# Nanobody variants against a DUF2202 domain-containing protein

The nanobody covered a mostly helical surface of its target, a DUF2202 domain-containing protein from Hyphomicrobiales, where acidic side chains lay among small hydrophobic patches and a loop ran alongside. All structures and outcomes here were computed, and none came from a measurement of binding.

Target sequence: MQHHIESSCGGNGRGGRRAQGCAGVTAPHDIASPLSPAALSAVIEALEDEYHARAFYRAILERFPGAKPFSHIVEAESRHAAALERVLAAYAVPVPSDRHAGSEEIRRSVPAALACACEIAAQAEIDNVSLYEDKLLPRVAGYQAIESVFSRLMQASRDRHLPAFQRCAARG

Starting nanobody (VHH): QLQLVESGGGLVQAGGSMRLSCAASGSISTYVIGWHRQAPGKQRELVAAIRSFLTNYDDSVKGRFTISRDNTKNTVYLQMNSLKVEDTAVYYCARSYSGYVSAAYWGQGTQVTVSS

This is the structural model for those sequences.
């Protein structure tokens, strides 16, 4: 049971690439090039991370309707999830259901203060970048199209989402 | 980088209880902290993780183990009840990536031994 009864997070923001790039990424339709177990695992973990982020940001918007940067970034998370789903589809892998959608545990995790939510989101974006750099990109080496999708998503987190959340957290 | 130090391990009889502590060198309020365990000859596996109030448990420990944290002490706890011999392992506190499955780095570990 998680998420933030207390409003403090411990006493105390893109121009990303678009679906066009992701569409180009899904072009390798040669059935002679199936996903390795490592690459499949990496795409699934990336997708689960996007689903979790989206569910958390939606839950924040339930408590703080219209709150920026969550209102814009949640849309980006949906586009990121869609890009990863298209990768799975291109390799004839069934897309898993979003097990985080509508989660009561995630709703209960929403802190009482928006600045605190932004601090948590900022750390989540930092962790997302590290996940791609440290684990996911190495596991898709040689799948140039997937490497491109992962790099674009990582860049969005590092260069656009994180600064936006940091600005939000700083405004208190 | 955040330092994590586990404590509280030891010998306990089956059916018993034990609480593990993970003391962090700084604030943990925004991090995902998890407990993983490694039994002899086995792969390290996630036991439980916490971010804010969001908890996640491996199915084998649901209902028996509870993860919690105290942000004023920068400490995460794992309360282990109804212990079984198969819970015997080295337990590691870990700072996990955002999705809680993969760990970025680990503490040094604490041994838990459950005797029959």
């Amino acid at each position: 049971m998680q998420h933030h009864i207390e409003s403090s997070c411990g006493g105390n923001g893109r121009g990303g690439r678009r679906a066009q790039g992701c569409a180009g990424v899904t072009a390798p339709h040669d059935i002679a090039s199936p996903l390795s177990p490592a690459a499949l695992s990496a795409v699934i973990e990336a997708l689960e991370d996007e689903y979790h982020a989206r569910a958390f940001y939606r839950a924040i918007l339930e408590r703080f309707p219209g709150a920026k940067p969550f209102s814009h970034i949640v849309e980006a998370e949906s586009r990121h999830a869609a890009a990863l789903e298209r990768v799975l589809a291109a390799y004839a892998v069934p897309v898993p259901s979003d097990r985080h959608a509508g989660s009561e545990e995630i709703r209960r995790s929403v802190p009482a203060a928006l600045a605190c939510a932004c601090e948590i989101a900022a750390q989540a974006e930092i962790d997302n970048v590290s996940l791609y750099e440290d684990k996911l990109l190495p596991r898709v080496a040689g799948y140039q199209a997937i490497e491109s999708v992962f790099s674009r998503l990582m860049q969005a987190s590092r260069d656009r989402h994180l600064p936006a959340f940091q600005r939000c957290a700083a405004r208190g | 980088q955040l330092q994590l130090v586990e404590s509280g391990g030891g010998l306990v009889q089956a059916g018993g209880s034990m609480r593990l502590s993970c003391a962090a060198s700084g604030s943990i309020s925004t991090y995902v902290i998890g407990w993983h365990r490694q039994a002899p000859g086995k792969q390290r596996e996630l036991v439980a993780a916490i971010r804010s109030f969001l908890t996640n448990y491996d199915d084998s420990v649901k209902g028996r183990f509870t993860i919690s944290r105290d942000n004023t002490k920068n400490t995460v706890y794992l309360q282990m009840n109804s212990l079984k011999v198969e819970d015997t392992a080295v337990y590691y506190c870990a700072r996990s990536y955002s999705g809680y499955v993969s760990a970025a780095y680990w503490g040094q570990g604490t041994q838990v031994t459950v005797s029959s």

Residues are numbered sequentially along each chain, without an antibody numbering scheme. At the start, CDR1 lay against target E119, I120 and Q123, CDR2 reached target H52, E105, I106, S109 and I120, and CDR3 spanned the target stretches E45 to H52 and A124 to K135. Each variant was made from, and compared with, the best design so far, called the template.

1. Think of S98G as a large upgrade to predicted binding. In CDR3, the serine had hydrogen-bonded to target D49 and rested against target A124, whereas glycine bonded to D49 through its backbone. The pose shifted, bringing binder F53 against target F56 and A59, although binder Y97 lost its hydrogen bond to target D134. Removing the side chain may have let the loop settle more comfortably. This variant became the template.

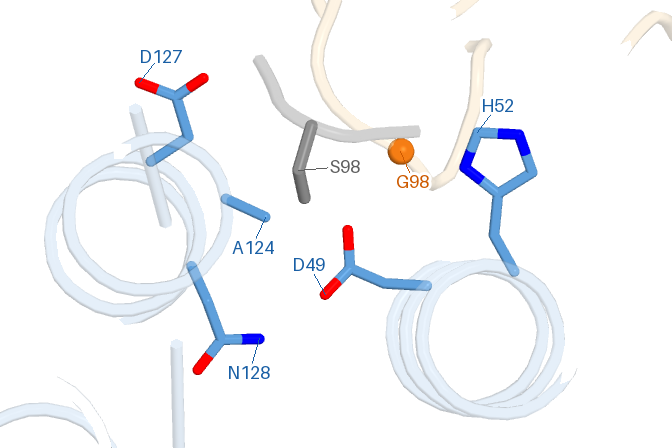
S98G with target D49, H52, A124, D127 and N128, showing the old side chain in gray, the new in orange and target residues in blue. Here and below, any dashes link polar atoms that lie close in one sampled model; the text follows the consensus of the predictions, so the two can differ.

2. The S102N variant, set against the template, was a far weaker predicted binder. S102 in CDR3 had hydrogen-bonded to target E45 through both backbone and side chain, and with asparagine the nanobody could not be placed reliably. The longer amide probably did not fit the spacing that suited a hydroxyl.

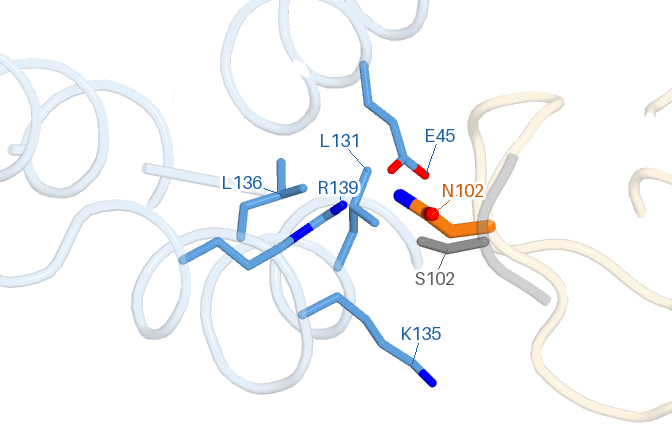
S102N overlaid on the template's pose, with target E45, K135 and R139.

3. The S29Y/Y100F variant seemed, in the prediction, to bind much less strongly than the template. S29 in CDR1 had only grazed target I120, while Y100 in CDR3 had lain against target H52 and H100. No dependable pose emerged, so the cause could have been the added bulk at 29, the missing hydroxyl at 100, or both.

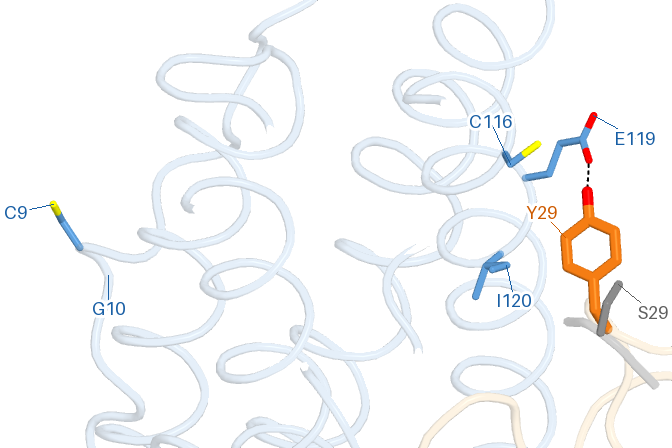
S29Y with target C116, E119 and I120.

4. With G99K/S102H under evaluation, the result was a far looser predicted binder than the template. Both CDR3 positions had made hydrogen bonds, the G99 backbone to target D49 and S102 to target E45. Although lysine might seem suited to such acidic neighbours, the variant had no convincing placement. This pair alone could not show which mutation was responsible.

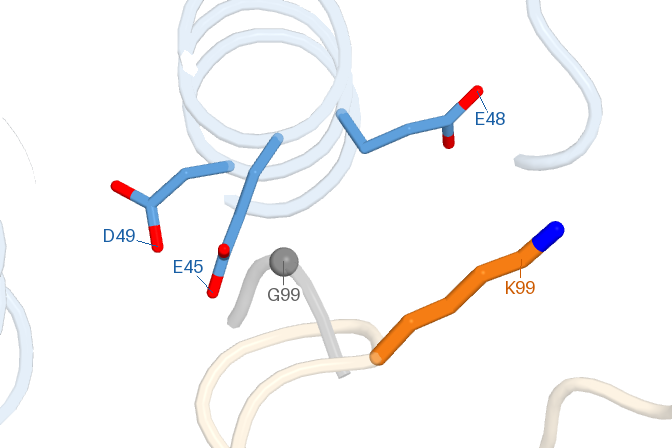
G99K overlaid on the template's pose, with target E45, E48 and D49.

5. R51K/D58N amounted to a large downgrade to predicted binding. In CDR2, R51 had hydrogen-bonded to target H52 and leaned on target I120, while D58 had no consistent partner. The variant's position on the target was uncertain. Loss of arginine's reach and flat guanidinium group seemed the likelier cause, though neither mutation was tested alone.

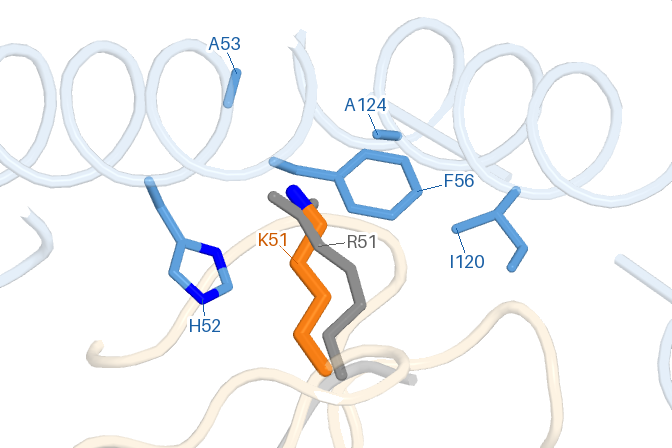
R51K overlaid on the template's pose, with target H52, F56 and I120.

6. The F53G/G99L variant, set against the template, was a stronger predicted binder. F53 in CDR2 had nestled among target F56, A59, I60, I106 and S109 to P111, whereas glycine only brushed S109. In CDR3, L99 gave up the backbone bond to target D49 and just reached target H52. As the pose shifted, binder R51 lost target H52, binder L54 gained target E105 and S109, and binder Y97 regained its bond to target D134. These contacts did not readily explain the gain. Both mutations entered the template.

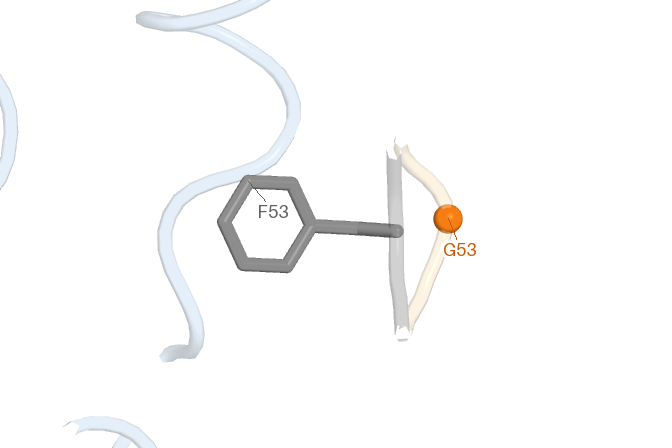
F53G, with the previous binder overlaid on the new pose.

7. It seemed from the model that L54I/V101S bound less strongly than the template. In CDR2, I54 kept target I106 and S109 but lost H52 and E105. In CDR3, S101 kept target E45 and L131 but lost D49. Branching closer to the backbone at 54, or less nonpolar surface at 101, may have thinned the packing.

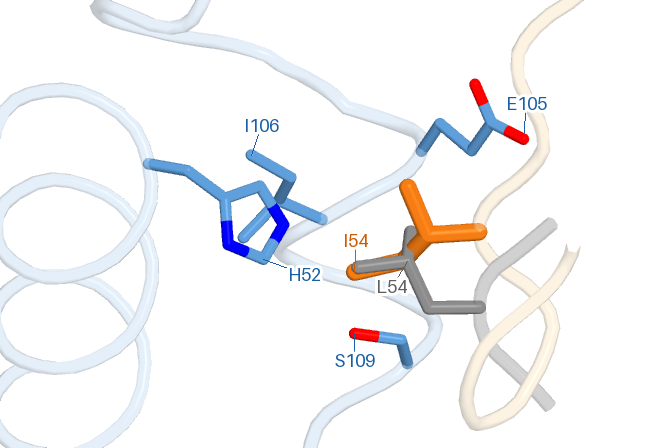
L54I with target H52, E105, I106 and S109.

8. The mutation evaluated was V101R, and it gave a far looser predicted binder than the template. Valine had fitted among target E45, D49 and L131, while arginine made only glancing contact with E45. Despite the nearby acids, this spot appeared to suit a compact nonpolar side chain better than a long, positive one.

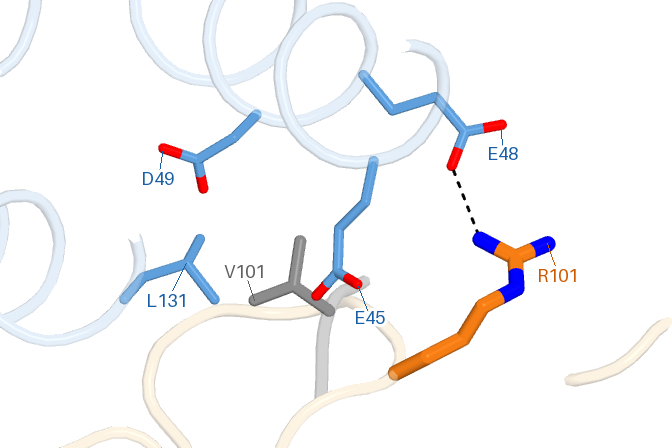
V101R with target E45, E48, D49 and L131.

9. Think of T30S as a large downgrade to modelled binding. The CDR1 threonine had rested against target E119, I120 and Q123, and serine retained only Q123. Since both residues carry a hydroxyl, threonine's methyl group probably supplied the fit against this helix.

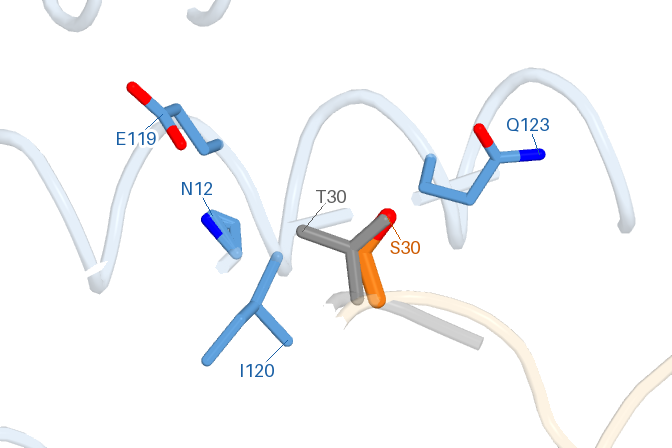
T30S with target E119, I120 and Q123.

10. Set against the template, S102A was predicted to be a much weaker binder. Alanine removed the hydroxyl that had bonded to target E45, and no reliable pose remained. Because the side chain had become smaller, the missing hydrogen bond was a more plausible cause than crowding.

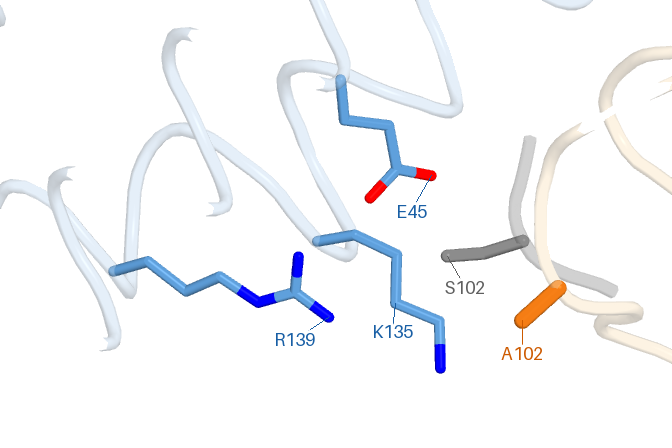
S102A overlaid on the template's pose, with target E45, K135 and R139.

11. The Y31N variant appeared, by computation, to bind far less strongly than the template. The CDR1 tyrosine had lain against target Q123, and with asparagine the arrangement of the complex was uncertain. A short amide presumably could not replace the broad face of the ring.

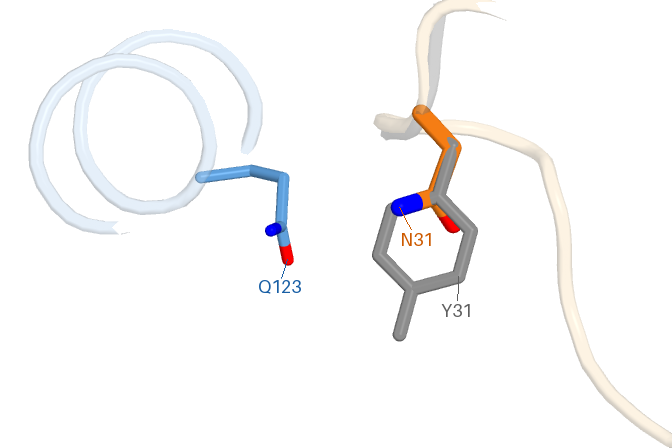
Y31N with target Q123.

12. When Y97K was evaluated, the result was a much looser predicted binder than the template. The CDR3 tyrosine had covered target S130, L131, D134 and K135 and hydrogen-bonded to D134. The nanobody took a different pose, in which the K97 backbone bonded to target Q123. A flexible, charged chain was apparently no substitute for a ring and its hydroxyl.

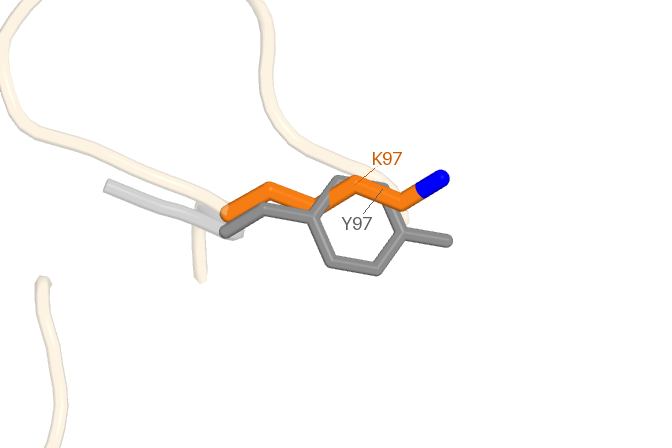
Y97K, with the previous binder overlaid on the new pose.

13. Think of L54Y as an upgrade to predicted binding. Tyrosine kept leucine's contacts with target H52, E105 and I106, gave up S109, and reached H100 in the target loop with both packing and a hydrogen bond. Binder S52 gained a bond to the backbone of target S109, and the binder T55 backbone gained one to target E105. Binder Y100 lost target H52, R99 and H100. The longer, polar-tipped side chain probably helped by bridging helix and loop. This variant became the template.

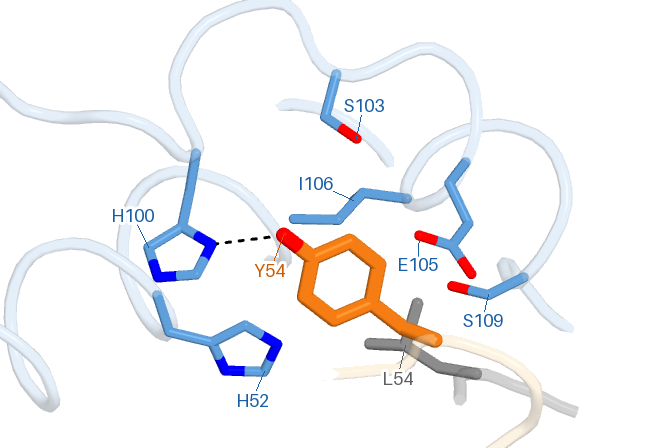
L54Y with target H52, H100, E105 and I106.

14. The T55V/Y97T variant, set against the template, was a far weaker predicted binder. T55 in CDR2 had bonded to target E105 through its backbone and its hydroxyl, a group that valine lacks. Threonine at 97 was probably too short to cover target S130 to K135 as tyrosine had. The variant could not be placed with confidence, and the two effects could not be separated.

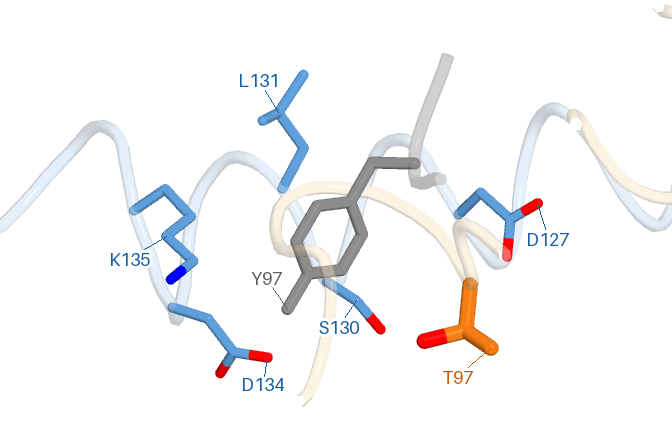
Y97T overlaid on the template's pose, with target S130, L131, D134 and K135.

15. It seemed from the prediction that S102H bound much less strongly than the template. Serine had bonded to target E45 and touched target K135, and histidine left no trustworthy pose, perhaps because its ring was too bulky there. This suggested that S102H alone could have accounted for variant 4, although that template differed.

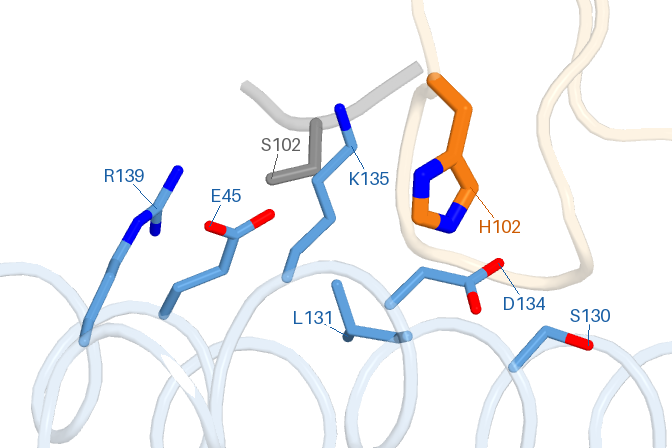
S102H overlaid on the template's pose, with target E45, L131, K135 and R139.

16. The pair evaluated was T30N/S96Y, and it gave a far looser predicted binder than the template. T30 had sat against target E119, I120 and Q123, while S96 in CDR3 had scarcely reached target D127. No clear binding arrangement emerged. Disturbed packing at 30 would agree with variant 9, but crowding at 96 was also possible.

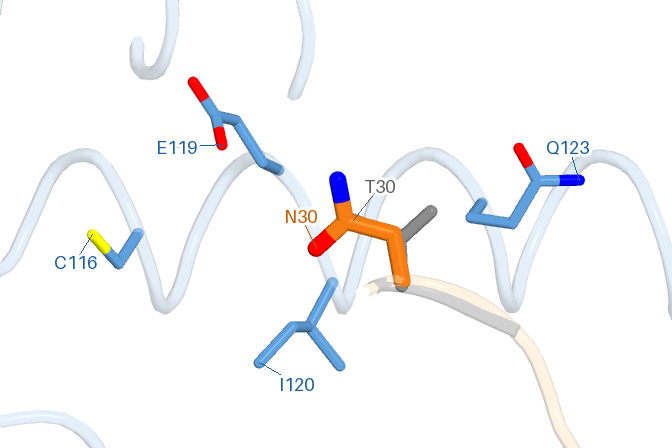
T30N overlaid on the template's pose, with target E119, I120 and Q123.

The best design was variant 13, which carried F53G/L54Y/S98G/G99L. It ranked far above the start in predicted binding, and its interface was modelled with confidence.

Final sequence: QLQLVESGGGLVQAGGSMRLSCAASGSISTYVIGWHRQAPGKQRELVAAIRSGYTNYDDSVKGRFTISRDNTKNTVYLQMNSLKVEDTAVYYCARSYGLYVSAAYWGQGTQVTVSS

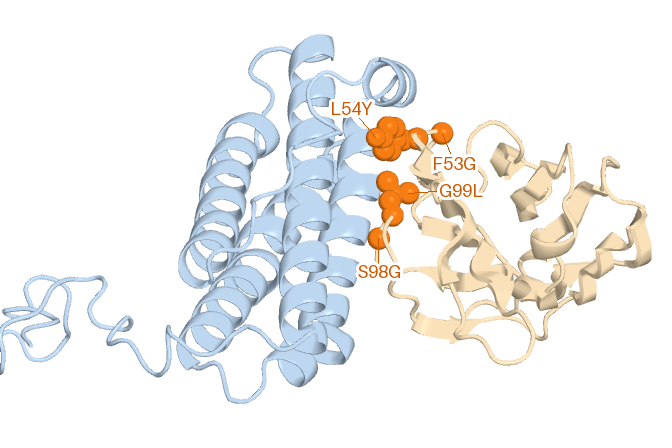
The whole final complex, with the target in pale blue, the binder in pale orange and side chains that differ from the start as orange spheres.

Against this target, the predictions favored a CDR3 with tyrosine at 97 along target S130 to K135, a compact nonpolar valine at 101, and serine's small hydroxyl at 102 for target E45. Glycine was preferred to serine at 98. Binder R95 formed a salt bridge with target D127, though it was never varied. In CDR1, they favored threonine at 30 and an aromatic ring at 31, both against the helix bearing target Q123. In CDR2, they favored tyrosine at 54, reaching target H100. Support for binder R51 and T55, and for G53 with L99, came only from paired mutations.

The predictions disfavored asparagine, histidine or alanine at binder position 102, trimming the side chains at 30 or 31, and placing long, positive residues at 97 or 101. Acidic as this surface was, close fit and well-placed hydroxyls appeared to matter more than added opposite charge.